The target is the sulfur carrier subunit of molybdopterin synthase from Macrococcus canis, a small protein involved in making the molybdenum cofactor.

Target sequence: MENNGLVVKEDTIQIIRGDMMKVLYFAHIKAKLDRTEDQFTFAEPITVQQFRNHLYETYPIIQSEKFQIAVNEEFVRDEDIINNQDTVALIPPVSGG

The binder is a helical miniprotein of 87 residues.

Starting sequence: SPTARRIRELIAVLRELTARLKPAREALEALIAKKKANKGDKDIVAEIAAAEDAVDMAIIRLFQEKGPLREELRRVERRLERERRAQ

Co-folded model of the target and the binder:
């Protein structure tokens, strides 16, 4: 399910700003991606596991990184659902201090 | 009940930790913007980057404090549900 915030149907293009999932990066993940955040849109709500898979496809460089996923400031499990408009954070372990 | 009291206590602590995230995230956004605005000054950028790293770690620690408490809350909520079904 590919989405770049742009919906193309026949001769209409619309960007729906309120439907963007915000993704926040911290510490070495931020450094590796050279990004502080991203915005994603999916056609349907997705599981946390599906979101992980999308991240690894988009950014292969972080496939070896350990992190937990928080949605709206709470840790979640792989089977939990993420909606567009949610804020998602990648939280690496507090290793090395 | 003791179980219900523990739930209220966990919710209060989790709420307090979550309340600390907003100002930390605002501070982080301000530091990122300041770093971008000063990108021509290598010494200032390095100083801002160090502050940014410290705020990153503070945010990560807040989440790591919340994790075990959220797990306990899930367990205690299930316990209360079982207790109520047994009546």
């Amino acid at each position: 399910m590919e989405n770049n915030g742009l919906v193309v149907k026949e001769d209409t293009i619309q960007i729906i700003r309120g439907d963007m999932m915000k993704v926040l990066y911290f510490a070495h993940i931020k450094a590796k991606l050279d990004r502080t955040e991203d915005q994603f849109t999916f056609a349907e709500p997705i599981t946390v596991q599906q979101f992980r898979n999308h991240l690894y496809e988009t950014y292969p460089i972080i496939q070896s990184e350990k992190f937990q996923i928080a949605v709206n400031e709470e840790f979640v499990r792989d089977e939990d659902i993420i909606n567009n408009q949610d804020t998602v954070a990648l939280i690496p372990p507090v290793s090395g201090g | 009940s003791p179980t219900a009291r523990r739930i209220r206590e966990l919710i209060a602590v989790l709420r307090e930790l979550t309340a600390r995230l907003k100002p930390a995230r605002e501070a982080l956004e301000a530091l990122i913007a300041k770093k971008k605005a000063n990108k021509g000054d290598k010494d200032i950028v390095a100083e801002i980057a160090a502050a940014e790293d410290a705020v990153d770690m503070a945010i990560i620690r807040l989440f790591q404090e919340k994790g075990p408490l959220r797990e306990e809350l899930r367990r205690v909520e299930r316990r209360l549900e079982r207790e109520r079904r047994a009546q």

The site on the target combines nonpolar residues, including Phe26, Phe75, Ile91, Pro92 and Val94, with the positive Lys30 and the negative Glu73 and Glu74. The binder meets it mainly through its second helix, with support from the first. All structures and changes in binding described here are computed, and none has been measured. Each mutant is made from, and compared with, the best design so far, called the working design.

The first mutant combines Ile32→Phe in the binder's first helix with Asp56→Glu in its second, and is predicted to diminish binding. Phe32 still rests against target Thr36. Glu56, like the aspartate, touches target Phe26, hydrogen-bonds to the backbone of Ala27 and forms a salt bridge with Lys30. Elsewhere, binder Lys66 loses its salt bridge to target Glu74. The larger side chains may shift the binder, but neither can be blamed individually.

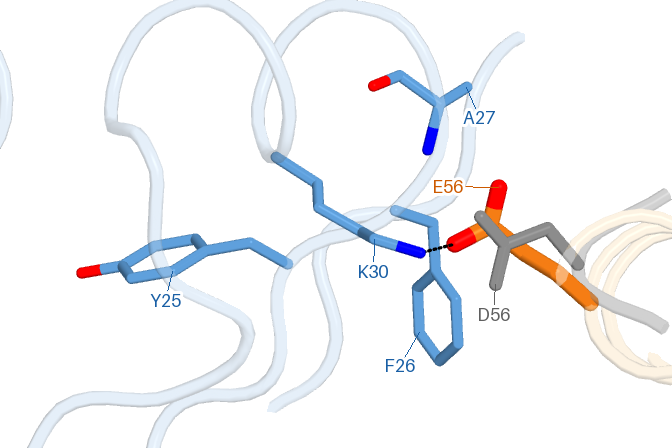
Asp56→Glu beside target Phe26, Ala27 and Lys30, with the old side chain in gray, the new one in orange and target residues in blue. Dashes in these pictures mark polar contacts in a single prediction; the text follows the consensus of the predictions, so the two can differ.

With Ile59→Ala, the modelled interface deteriorates sharply, and the binder can no longer be placed reliably. Ile59, in the second helix, lies against the ring of target Phe26. Alanine's methyl group is probably too short to cover that greasy surface.

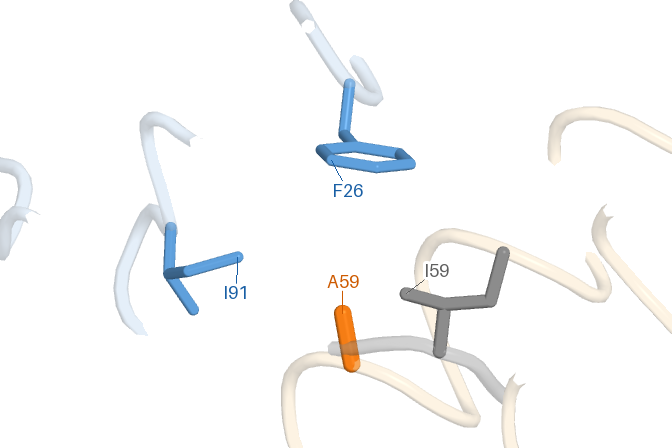
Ile59→Ala, laid onto the earlier design's pose, near target Phe26 and Ile91.

Met57→Gln, also in the second helix, is predicted to boost binding. The methionine only grazes target Val94, whereas glutamine hydrogen-bonds to target Ser95, including its backbone. An amide plausibly suits this polar stretch of loop better than a nonpolar side chain does. This mutant becomes the working design.

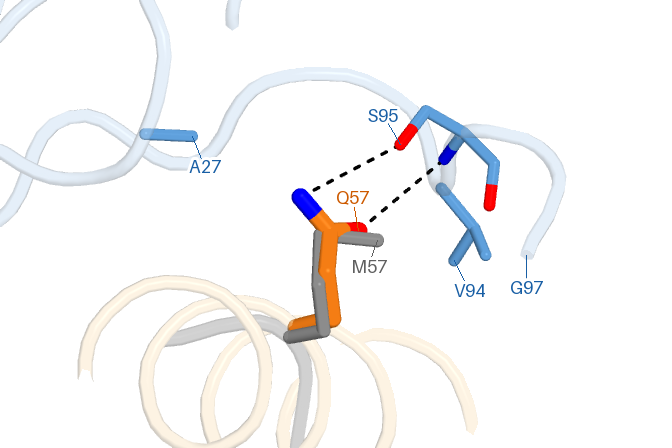
Met57→Gln near target Ala27, Val94 and Ser95.

The modelled interface deteriorates with Gln64→His. In the working design, Gln64 hydrogen-bonds to target Gln68 and touches Val94. Histidine keeps Val94, reaches Ile91 and bonds instead to the backbone of Pro92. In the first helix, however, binder Leu21 and Leu28 lose their contacts with target Glu73 and Phe26, which may outweigh any local gain.

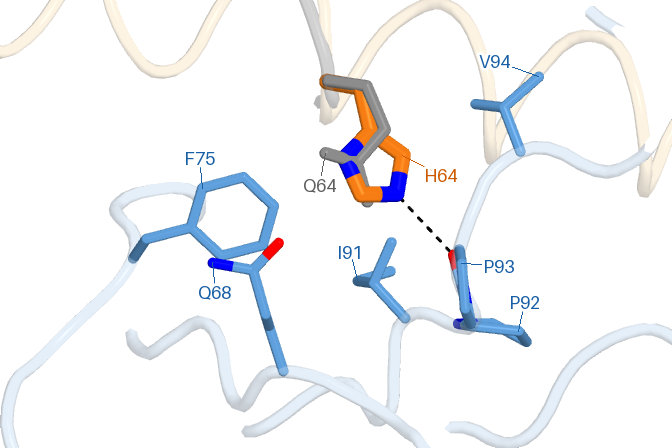
Gln64→His among target Gln68, Ile91, Pro92 and Val94.

Asp56→Ser together with Arg61→Glu is predicted to diminish binding greatly, leaving no dependable model of the complex. Serine lacks the charge that pairs Asp56 with target Lys30, and glutamate reverses the charge of a binder residue that lies against target Val94. Either substitution could be responsible.

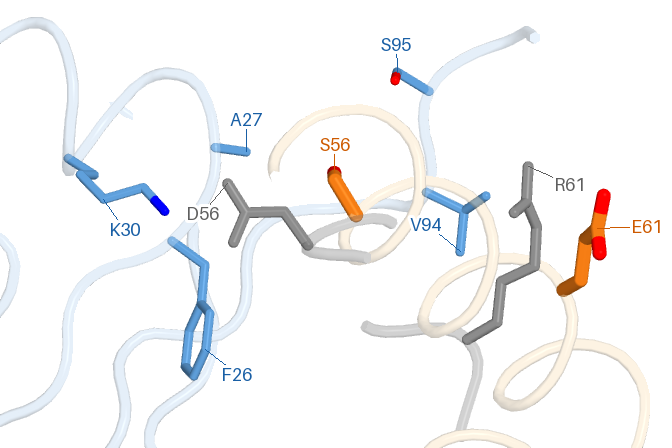
Asp56→Ser and Arg61→Glu, laid onto the earlier design's pose, near target Phe26, Ala27, Lys30 and Val94.

The next mutant carries Phe63→Leu and Gln64→Gly, and its modelled interface deteriorates markedly. Binder Phe63 nestles among target Ala70, Glu73, Phe75 and Ile91, of which leucine retains only Glu73 and Ile91. Gly64 gives up Gln68 and Val94 and merely brushes Phe75. Lost packing and glycine's tendency to loosen helices may both contribute.

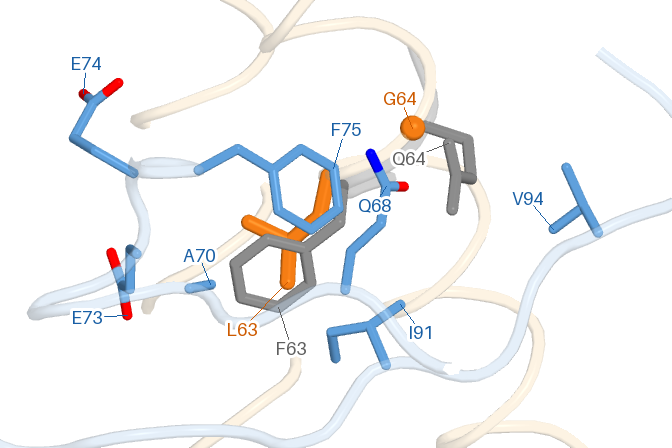
Phe63→Leu and Gln64→Gly facing target Gln68, Ala70, Glu73, Phe75, Ile91 and Val94.

Asp56→Val causes a large drop in predicted binding, with no trustworthy placement of the binder. Valine is close to aspartate in size, but its side chain can neither accept a hydrogen bond from the backbone of target Ala27 nor pair with Lys30. The position therefore appears to need a carboxylate. This fits the earlier mutants, in which the complex holds together with glutamate but not with serine.

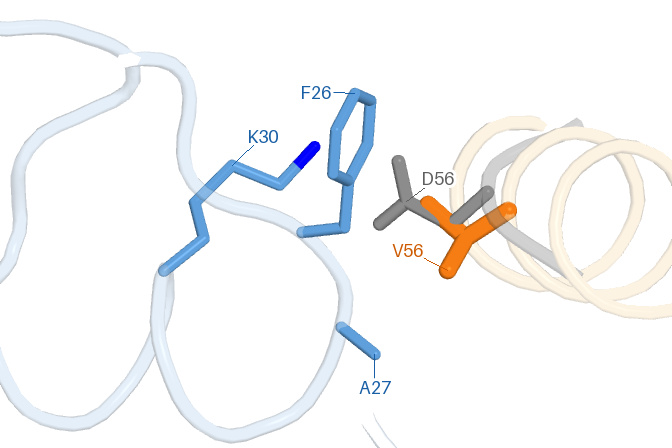
Asp56→Val, laid onto the earlier design's pose, beside target Phe26, Ala27 and Lys30.

Pairing Ile59→Val with Arg61→Lys is predicted to diminish binding substantially. Val59 still touches target Phe26, but with one carbon fewer. Lys61 does not maintain arginine's contact with target Val94, and binder Gln57 loses its bond to the Ser95 backbone. Chemically conservative substitutions can thus be costly, although their shares cannot be separated here.

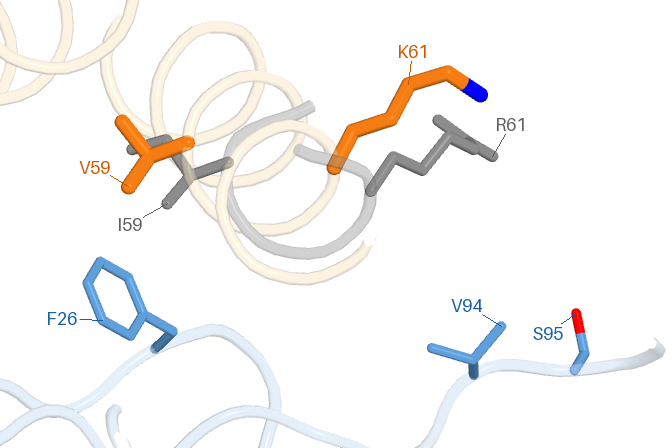
Ile59→Val and Arg61→Lys near target Phe26, Val94 and Ser95.

Under Leu28→Pro, the modelled interface deteriorates severely. The leucine reaches target Phe26 from the first helix, while proline makes no lasting contact. Binder Leu21 and Ile32 also come away from target Glu73 and Thr36. Proline has no backbone NH for a helical hydrogen bond, so it probably distorts this whole stretch.

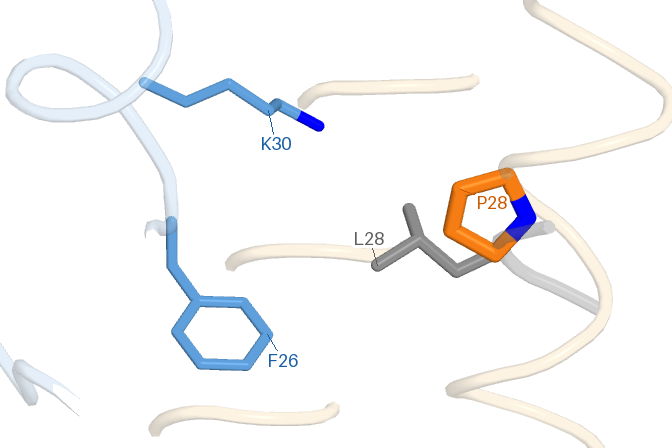
Leu28→Pro near target Phe26 and Lys30.

Arg70→Leu is predicted to diminish binding steeply. Arg70, in the second helix, forms a salt bridge with target Glu74. Leucine touches target Phe75 instead, and binder Gln57 and Gln64 lose hydrogen bonds to the Ser95 backbone and Gln68. The new nonpolar contact seems a poor exchange for the charge pair.

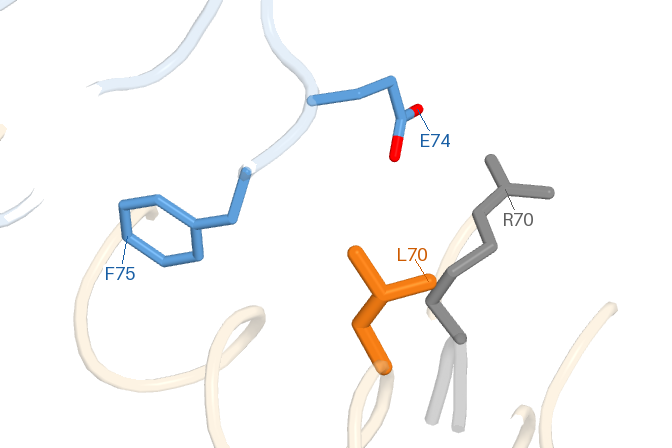
Arg70→Leu beside target Glu74 and Phe75.

With Arg70→Lys the modelled interface also deteriorates, though less than with leucine. Lysine preserves the salt bridge to target Glu74, yet binder Asp56 loses its packing against Ala27 and Gln57 its bond to the Ser95 backbone. The two mutants suggest that positive charge matters, and that arginine's longer reach and broad guanidinium group add something more.

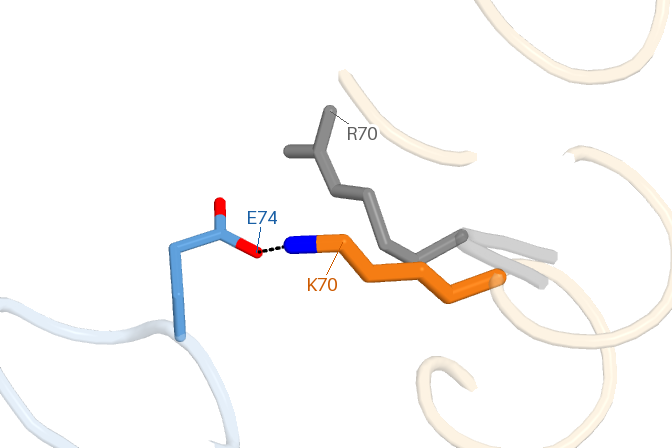
Arg70→Lys beside target Glu74.

Combining Ile59→Lys and Gln64→Asn lowers predicted binding drastically, and the binder's position becomes uncertain. Lysine would bring a charge to the nonpolar contact with target Phe26, while the shorter asparagine might not reach target Gln68 or Val94. The result agrees with a need for a bulky nonpolar residue at 59, without isolating it.

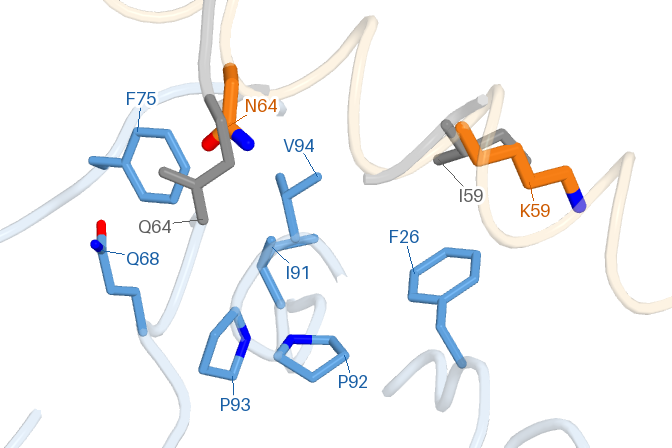
Gln64→Asn and Ile59→Lys near target Phe26, Gln68, Ile91 and Val94.

Arg25→Lys with Gln64→Ser is predicted to diminish binding considerably. In the working design, Arg25 of the first helix lies against target Leu24, close to the like charge of Lys22. Lys25 has no persistent partner. Ser64 loses the bond to target Gln68 and only skims Val94. Both side chains withdraw from the target, and either could account for the decline.

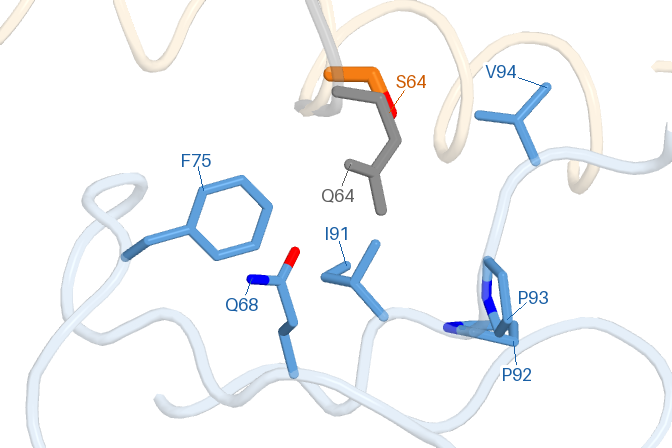
Gln64→Ser near target Gln68, Phe75, Ile91 and Val94.

In the mutant carrying Ile11→Thr and Gln64→His, the modelled interface improves. His64 trades the bond to target Gln68 for one to the Pro92 backbone and settles against Phe75, Ile91 and Val94. This time binder Leu21 and Leu28 keep their contacts, although Gln57 loses its bond to the Ser95 backbone. Since histidine alone lowered predicted binding, the difference involves Thr11. Yet neither isoleucine nor threonine at this first-helix position makes steady contact with the target, so the contacts do not reveal how it acts. Both substitutions enter the working design.

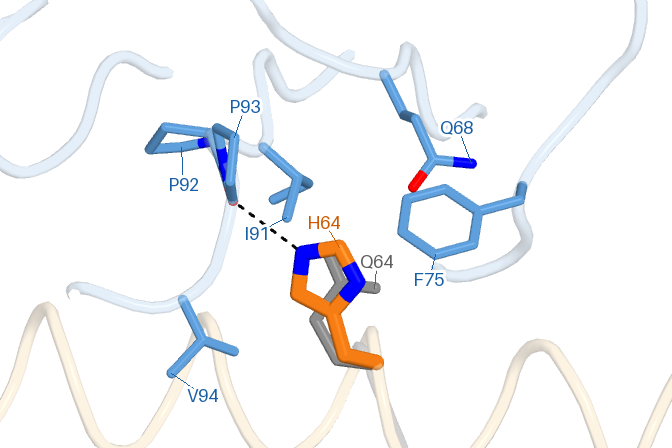
Gln64→His among target Phe75, Ile91, Pro92 and Val94.

Gln57→Ser is predicted to diminish binding. By this stage Gln57 only brushes target Ala27 and Ser95, and serine makes no consistent contact. Binder Arg61 also loses Val94, and His64 loses Phe75. As glutamine outperforms both methionine and serine, the position seems to favor length and polarity together.

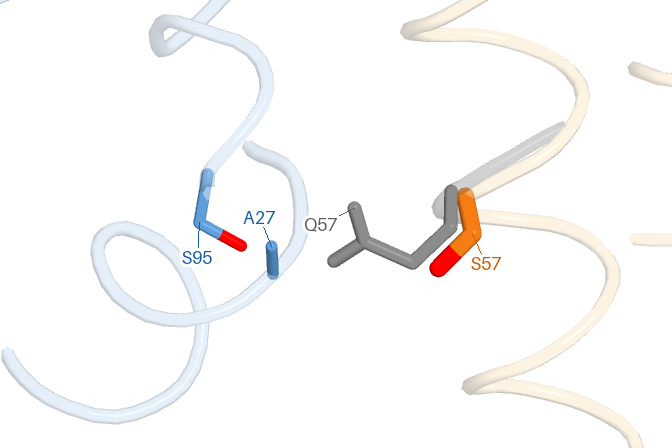
Gln57→Ser near target Ala27 and Ser95.

Ala19→Gly leaves predicted binding essentially unchanged. Neither residue engages the target from this point in the first helix. Binder Arg25 exchanges its contact with target Leu24 for a salt bridge to Glu73, with no evident net effect. The working design keeps Ala19.

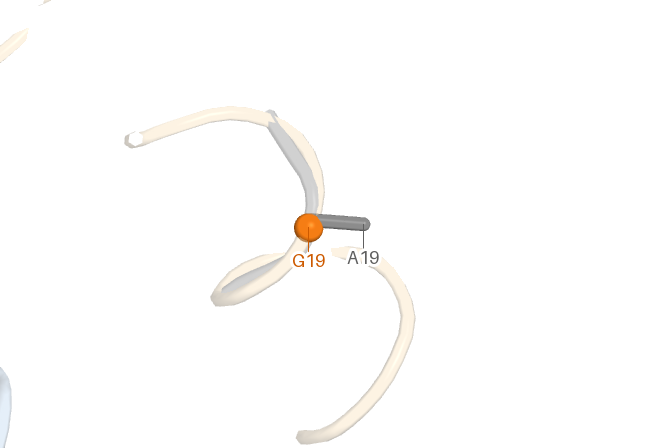
Ala19→Gly, with no target residue close enough to be drawn.

The best design overall carries Ile11→Thr, Met57→Gln and Gln64→His. It is predicted to bind far better than the starting design, and its interface is modelled with confidence.

Final sequence: SPTARRIRELTAVLRELTARLKPAREALEALIAKKKANKGDKDIVAEIAAAEDAVDQAIIRLFHEKGPLREELRRVERRLERERRAQ

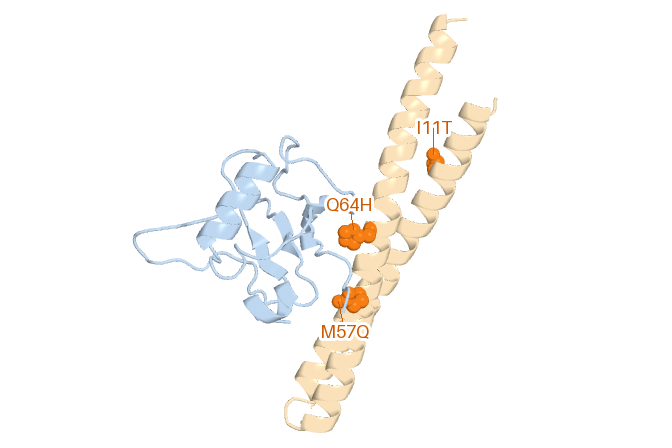
The whole final complex, with the target in pale blue, the binder in pale orange and the side chains that differ from the start as orange spheres.

For this target, the predictions favor a nonpolar core flanked by complementary charges. Binder Leu28, Ile59 and Ile60 cover target Phe26, and Phe63 fills the space among Ala70, Phe75 and Ile91. On one flank, binder Asp56 joins Glu52 in pairing with target Lys30 and also bonds to the Ala27 backbone. On the other, binder Lys66 and Arg70 pair with target Glu74, with arginine preferred to lysine at 70. Along the target's loop from Pro92 to Ser95, the predictions favor a long polar side chain at binder position 57 and histidine at 64, the latter only when accompanied by Thr11.

They disfavor trimming Ile59 to alanine, removing the charge at 56 or 70, and placing proline at 28 in the first helix. Smaller side chains at 63 and 64 and replacements for Arg25 or Arg61 also look unpromising, although these appear only in double mutants.